Engineer: Which surface does this antibody Fv cover on its target, a DUF3368 domain-containing protein from Acidobacteriota?

The target sequence is: MTVVADSSPLIILAKLGCFDLLNKLYPHLYISAEVHREVVIAGAGLPGASEVAKSQWIEVKHLLHPGDLPAVQQKFGLGVGELSTILLGKELKADAVLLDDYHARKLAKEENLRVRGSIGLLEAFYRRGYLSDLRGVFQQLISHNVYIDRRLLNRRLLALGITPL

The starting heavy and light chains are: VH: QVQLQQSGAEVKKPGSSVKVSCKASGGSLNGPGTSWVRQAPGQGLEWMGGIITRYGATNYAQKFQGRVTITADESTSTAYMELSSLRSEDTAVYYCAQRPETNPALDYWGKGTLVTVSS VL: SYVLTQPPSASGTPGQRVAISCSGSNSNIGSHPVHWYQQLPGAAPKLLIYSNDERASGVPDRFSGSNSGTSASLAISRLQSEDEADYYCAAWDRSLNGWVFGGGTKVTVL

The predicted pose of the binder on its target:
Amino acid sequence: MTVVADSSPLIILAKLGCFDLLNKLYPHLYISAEVHREVVIAGAGLPGASEVAKSQWIEVKHLLHPGDLPAVQQKFGLGVGELSTILLGKELKADAVLLDDYHARKLAKEENLRVRGSIGLLEAFYRRGYLSDLRGVFQQLISHNVYIDRRLLNRRLLALGITPL
Amino acid sequence: QVQLQQSGAEVKKPGSSVKVSCKASGGSLNGPGTSWVRQAPGQGLEWMGGIITRYGATNYAQKFQGRVTITADESTSTAYMELSSLRSEDTAVYYCAQRPETNPALDYWGKGTLVTVSS
Amino acid sequence: SYVLTQPPSASGTPGQRVAISCSGSNSNIGSHPVHWYQQLPGAAPKLLIYSNDERASGVPDRFSGSNSGTSASLAISRLQSEDEADYYCAAWDRSLNGWVFGGGTKVTVL
Repeated sequence: MTVVADSSPLIILAKLGCFDLLNKLYPHLYISAEVHREVVIAGAGLPGASEVAKSQWIEVKHLLHPGDLPAVQQKFGLGVGELSTILLGKELKADAVLLDDYHARKLAKEENLRVRGSIGLLEAFYRRGYLSDLRGVFQQLISHNVYIDRRLLNRRLLALGITPL
Repeated sequence: QVQLQQSGAEVKKPGSSVKVSCKASGGSLNGPGTSWVRQAPGQGLEWMGGIITRYGATNYAQKFQGRVTITADESTSTAYMELSSLRSEDTAVYYCAQRPETNPALDYWGKGTLVTVSS
Repeated sequence: SYVLTQPPSASGTPGQRVAISCSGSNSNIGSHPVHWYQQLPGAAPKLLIYSNDERASGVPDRFSGSNSGTSASLAISRLQSEDEADYYCAAWDRSLNGWVFGGGTKVTVL
């Protein structure tokens, strides 16, 4: 199973104390060199940096076609982290890409990539029994000023029989 | 194996335009990018620009910016290069070349299209 | 003229080793892999070596590539008469945002 992650899901899971649960769901994870730079180098001392840097189950990959980034970025106006995740996903024929940005997710779906976001990952952890307090984690998610629609979270909680926020 | 079939030789007058085609056969639309490279008589290779066919995203060498237009049609697996305002120094063999998904180099080359610009 | 610098010619006798240099800069060879092309008279260029040292499909093992810093080299061991051709190095250049080529080296087999 080949999965490629953008910066946002890694940072969010680190902020929520759920980073290691990602390894339980995915024994191997790939990130682009661009995502590694964003989280580990540029983001040194911030959530996600040490978690990614010490995770031997996360493999850093370089794009085969790095010249594609400028042309595709000019065309779509997305960040290099998101675009490198999508392009690497295509190169590796990934089973999924982990993306939160709406426009990045839309492009990945148009490229026939399966997409999961941070909310979907947290639900997967809960359904697998890796996470016992989904409501509490969703509360933390809102408190960190992450751009998340509270109505979406409540629909997900209600579908699982959990008290809304 | 991928084969690139280019349109036939052309003789053009200065100030006119030429449009050269490059059709891929024996494979898919064929990797993430198609480039155009020209070679004047007795000279080396000169990259003109390229297109990432899937996205229609183009990139042109500065020397040709404003005179070259590269397009592609996924449905026919054909790329096009149009060069306008032709001059005698544009006399060259024009190659299309494709960069496959499996390596970073221009791997598949057409046989070239001779464009002669003379008055 | 050409962004990458190659000697204009090289020669050897059958069985010898011939090496072709390619000099660039940090914006091309120093940052991106080098590729090598063979061009026989009247033919299109053919990929010979990609990613510094990887042989293209069907290329004999007597062709090898190497790189160091902002320079690269193509070596032809056990030189044969059919190796008489023009040879070009190429790389992506991040400053020009495009492909750059050397001026070519004509290899003559004596």

Analyst: It covers a loop and helix running from target His62 to Phe76, with neighbouring helical patches around Lys90 and Glu111. Numbering is sequential along each chain, without an antibody scheme. All structures and binding outcomes here are computed predictions, and none is an experimental measurement.

Engineer: What does heavy E101F do in CDR-H3?

Analyst: It ranks worse than the starting design. Heavy Glu101 hydrogen-bonds through its backbone to target His65. With phenylalanine the complex cannot be placed reliably, so the cause is uncertain.

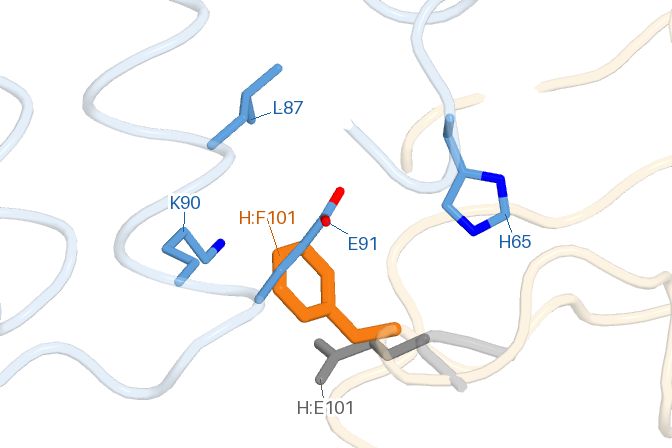
Heavy E101F is shown near target His65, Leu87, Lys90 and Glu91, with the old side chain gray, the new one orange and target residues blue. These views use one predicted model apiece and draw its polar contacts as dashes; the text follows the consensus of the predictions, so the two can differ.

Engineer: And heavy G56D, in CDR-H2?

Analyst: This variant ranks better and becomes the current lead. Heavy Gly56 only grazes target Lys75, whereas aspartate forms a salt bridge with it. Giving that positive charge a partner probably explains the gain.

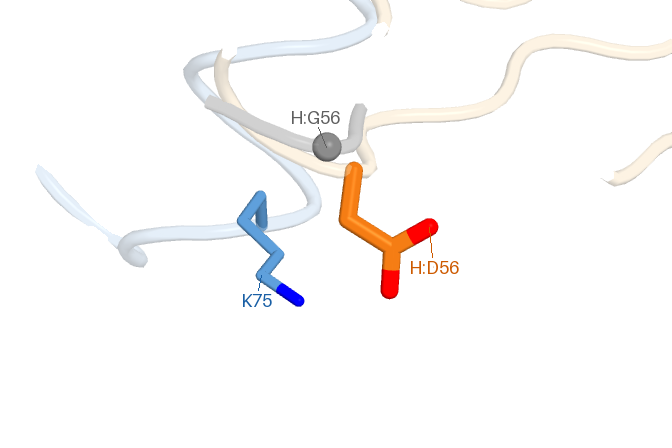
Heavy G56D is shown beside target Lys75.

Engineer: How about heavy I52W + E101M?

Analyst: It is a far poorer predicted binder than the current lead. Heavy Ile52 in CDR-H2 rests against target Asp68, and the heavy Glu101 backbone bonds to target His65, but the variant has no dependable placement. Tryptophan may be too bulky, though neither mutation can be blamed separately.

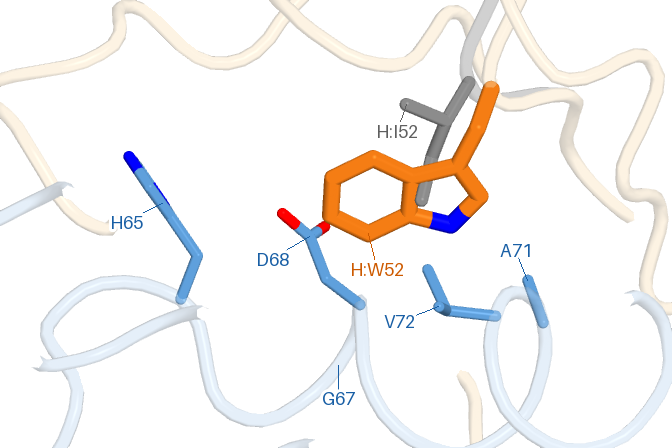
Heavy I52W, laid onto the earlier pose, is shown with target His65, Gly67, Asp68, Ala71 and Val72.

Engineer: What happens with heavy T102V in CDR-H3?

Analyst: It ranks worse. Heavy Thr102 only brushes target Leu64 and His65, and swapping its hydroxyl for a methyl leaves the binding mode uncertain. Such faint contacts do not explain the drop.

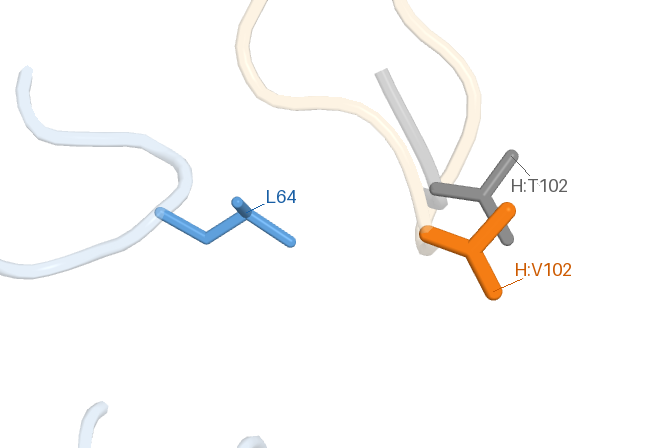
Heavy T102V is shown near target Leu64.

Engineer: What about heavy D56E + R99L?

Analyst: It ranks about level, so the current lead stays. The longer heavy Glu56 loses the salt bridge to target Lys75. In CDR-H3, heavy Leu99 still leans on target His65 but lacks arginine's hydrogen bond to it and salt bridge to target Asp68.

Hydrogen bonds from heavy Tyr55 to target Lys90 and heavy Glu101 to target His65 also go. New packing, of heavy Pro32 against target His65 and light Trp92 against target Pro66, may compensate.

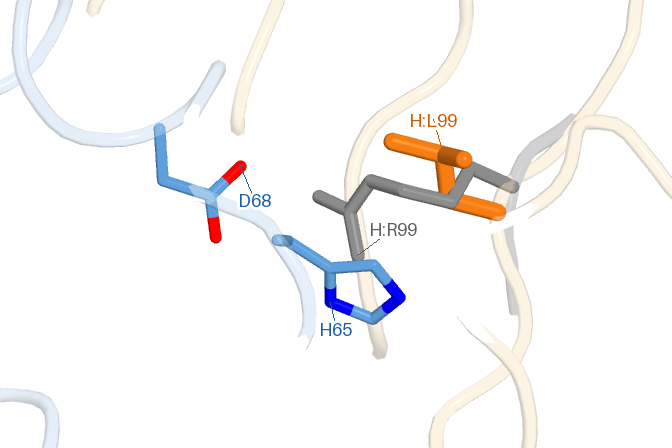
Heavy R99L is shown with target His65 and Asp68.

Engineer: And heavy D56G + N103Q?

Analyst: This is a poorer predicted binder. Heavy Asn103 in CDR-H3 hardly reaches target Leu64 and His65, while glutamine gains a backbone hydrogen bond to that histidine, and light Trp92 meets target Pro66. But heavy Gly56 gives up the salt bridge to target Lys75, a likely cost given the earlier glycine-to-aspartate result.

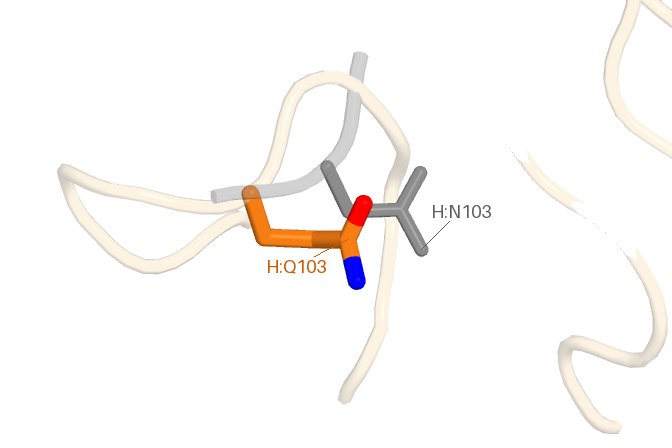
Heavy N103Q is shown, with no target residue close enough to draw.

Engineer: How does heavy D56W fare?

Analyst: It ranks far worse. Tryptophan cannot replace the aspartate's salt bridge to target Lys75, and no trustworthy arrangement emerges. Bulk may add to the damage, since glycine and glutamate lack that bridge too yet allow a defined complex.

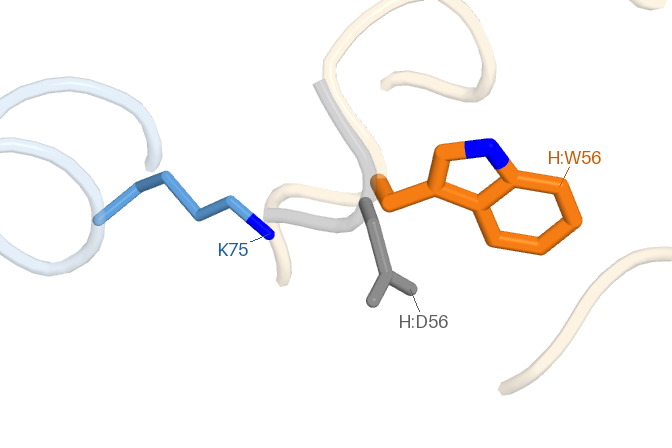
Heavy D56W is shown beside target Lys75.

Engineer: What comes of heavy E101L + N103G?

Analyst: It is a far better predicted binder and becomes the current lead, keeping heavy Asp56. CDR-H3 changes partners. Heavy Leu101 lies against target Lys90, where glutamate had a backbone bond to target His65. Heavy Gly103 makes backbone-to-backbone hydrogen bonds with target Lys90 and Glu91, replacing asparagine's faint contacts.

In CDR-H2, heavy Arg54 gains packing against target Glu111 and a hydrogen bond to the target Glu110 backbone, while heavy Asp56 adds a backbone bond to target Lys75. These gains seem to outweigh the lost contacts of heavy Tyr55 with target Lys90, heavy Pro100 with target His65, and heavy Pro104 with target Leu64. Leucine plausibly suits lysine's hydrocarbon stem and glycine lets the backbone approach closely, but the credit belongs to the pair.

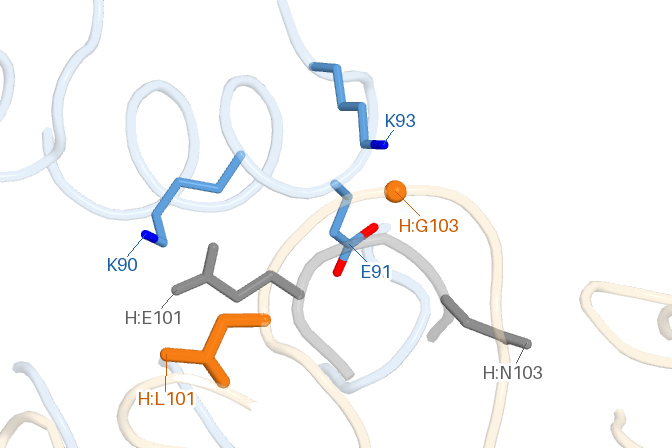
Heavy E101L + N103G is shown with target Lys90, Glu91 and Lys93, the old binder laid onto the new pose.

Engineer: What does heavy R54V do?

Analyst: The variant ranks far worse. Heavy Arg54 sits near the like charge of target Lys90, but it also salt-bridges to target Glu111 and bonds to the target Glu110 backbone. Short, uncharged valine can do neither and merely skims target Ile11. The binder shifts, and light His35 loses its hydrogen bond to the target Leu64 backbone, suggesting that arginine anchors the whole arrangement.

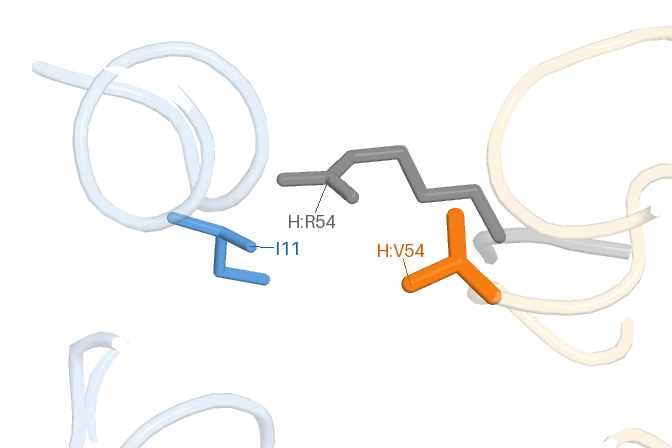
Heavy R54V is shown with target Ile11, the old binder laid onto the new pose.

Engineer: And light H35L, in CDR-L1?

Analyst: Its rank is essentially unchanged, and it is not carried forward. Leucine loses histidine's hydrogen bond to the target Leu64 backbone and finds no lasting contact. Meanwhile heavy Thr102 settles against target Lys93 and heavy Ala105 against target Leu64, perhaps offsetting the loss.

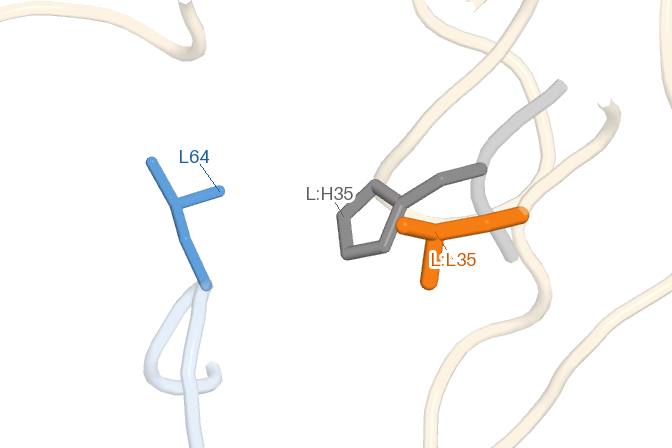
Light H35L is shown near target Leu64.

Engineer: What about heavy P104I in CDR-H3?

Analyst: It makes a much poorer predicted binder. Heavy Pro104 has only a glancing contact with target Glu91, yet isoleucine leaves the complex poorly defined. Proline's rigid ring may shape the loop, though the contacts cannot establish that.

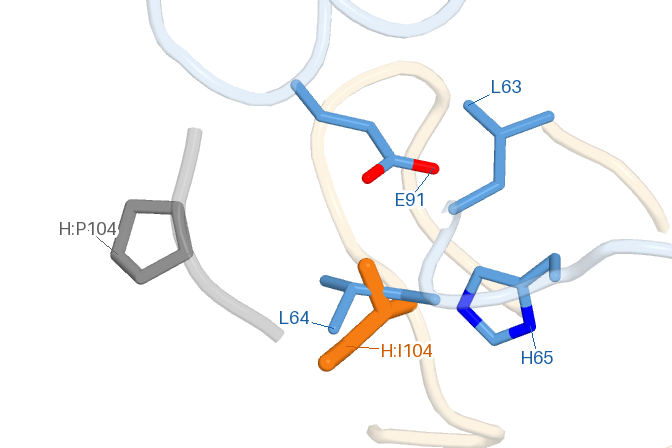
Heavy P104I, laid onto the earlier pose, is shown with target Leu63, Leu64, His65 and Glu91.

Engineer: How does heavy L101Y + T102G compare?

Analyst: It ranks far worse. Heavy Leu101 and Thr102 both nestle against target Lys90, whereas tyrosine scarcely reaches it and glycine has no stable contact. Heavy Gly103 loses its backbone bonds to target Lys90 and Glu91, while heavy Pro104 gains one to target His65. Together the mutations appear to loosen the loop's hold around that lysine.

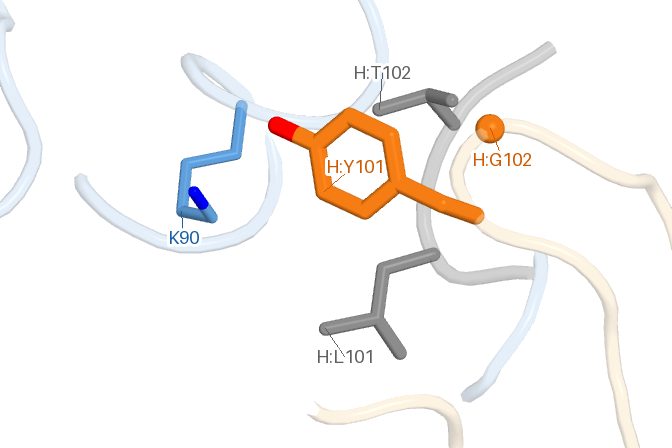
Heavy L101Y + T102G is shown with target Lys90, the old binder laid onto the new pose.

Engineer: And light Y50D, in the framework?

Analyst: This variant ranks far worse. Light Tyr50 lays its ring against target Leu64, and with aspartate the prediction settles on no clear complex. A short, charged side chain is probably a poor partner for that hydrophobic surface.

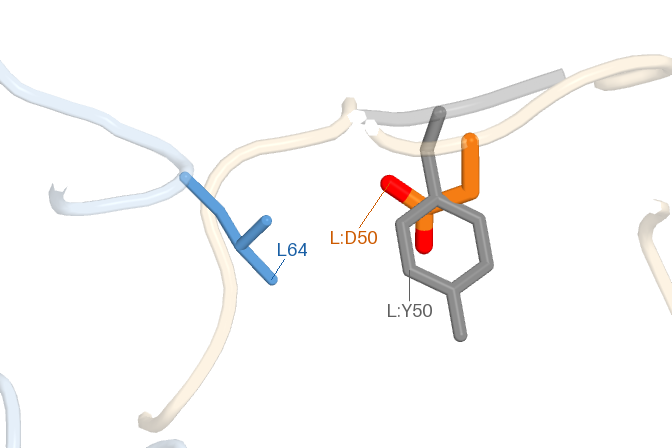
Light Y50D, laid onto the earlier pose, is shown with target Leu64.

Engineer: What about heavy R99Y + light Y50D?

Analyst: It is a far poorer predicted binder than the current lead. Light Asp50 does not keep tyrosine's contact with target Leu64. Heavy Tyr99 stays against target His65 but loses arginine's salt bridge to target Asp68.

Heavy Pro100 and Gly103 gain backbone bonds to target His65, and light Trp92 meets target Pro70. However, heavy Arg54 loses its bond to target Glu110 and packing with Glu111, and heavy Asp56 its backbone bond to target Lys75. Light Y50D is damaging alone, so the share of heavy R99Y is unclear.

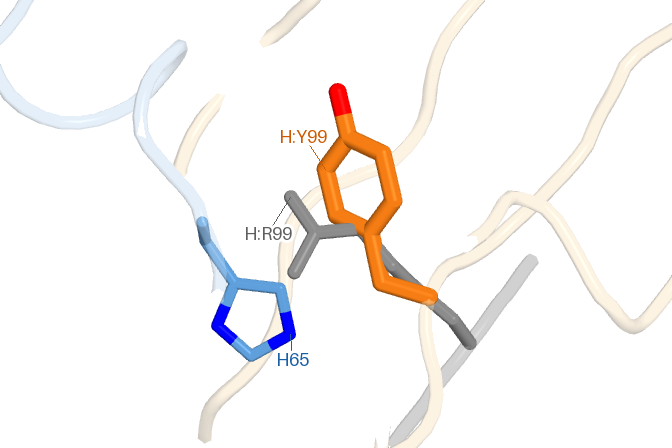
Heavy R99Y is shown with target His65, the old binder laid onto the new pose.

Engineer: What happens with heavy G103N + light P33H?

Analyst: It ranks far worse. In the current lead, heavy Gly103 bonds to the backbone of target Lys90 and Glu91, and light Pro33 in CDR-L1 rests against target His62. The variant's placement is unreliable. Restoring asparagine may hinder the close backbone approach, but the lost proline could also be responsible.

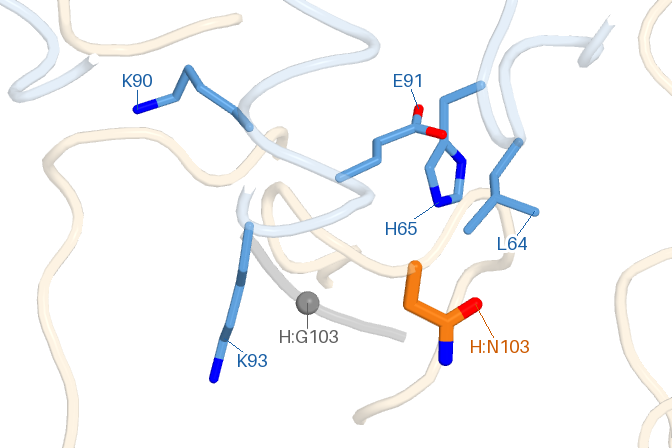
Heavy G103N, laid onto the earlier pose, is shown with target Leu64, His65, Lys90, Glu91 and Lys93.

Engineer: Which design is best overall?

Analyst: Heavy G56D + E101L + N103G ranks far better than the start, with a moderately confident predicted interface.

Its sequences are: VH: QVQLQQSGAEVKKPGSSVKVSCKASGGSLNGPGTSWVRQAPGQGLEWMGGIITRYDATNYAQKFQGRVTITADESTSTAYMELSSLRSEDTAVYYCAQRPLTGPALDYWGKGTLVTVSS VL: SYVLTQPPSASGTPGQRVAISCSGSNSNIGSHPVHWYQQLPGAAPKLLIYSNDERASGVPDRFSGSNSGTSASLAISRLQSEDEADYYCAAWDRSLNGWVFGGGTKVTVL

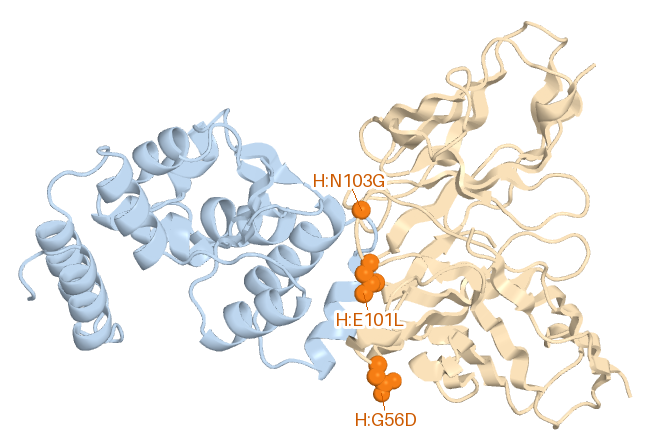
The whole final complex is shown with the target pale blue, the binder pale orange and side chains that differ from the start as orange spheres.

Engineer: So what does this target want from a binder?

Analyst: In CDR-H2, the predictions favor complementary charges: heavy Arg54 for target Glu111, and the short, acidic heavy Asp56 for target Lys75. In CDR-H3, they favor aliphatic heavy Leu101 together with heavy Gly103, engaging target Lys90 and Glu91, with heavy Thr102 and Pro104 retained. They also favor aromatic light Tyr50 against target Leu64.

Heavy Tyr55 against target Val72 and Phe76, and light Trp92 and Trp99 against target Pro66, add aromatic packing, though these positions are never varied. Light His35 looks replaceable, as may heavy Arg99 in some settings.

The predictions disfavor valine at heavy 54, tryptophan at heavy 56, isoleucine at heavy 104 and aspartate at light 50. Aromatic rings at heavy 52 or 101 also appear only in variants that rank worse, though mostly alongside other mutations.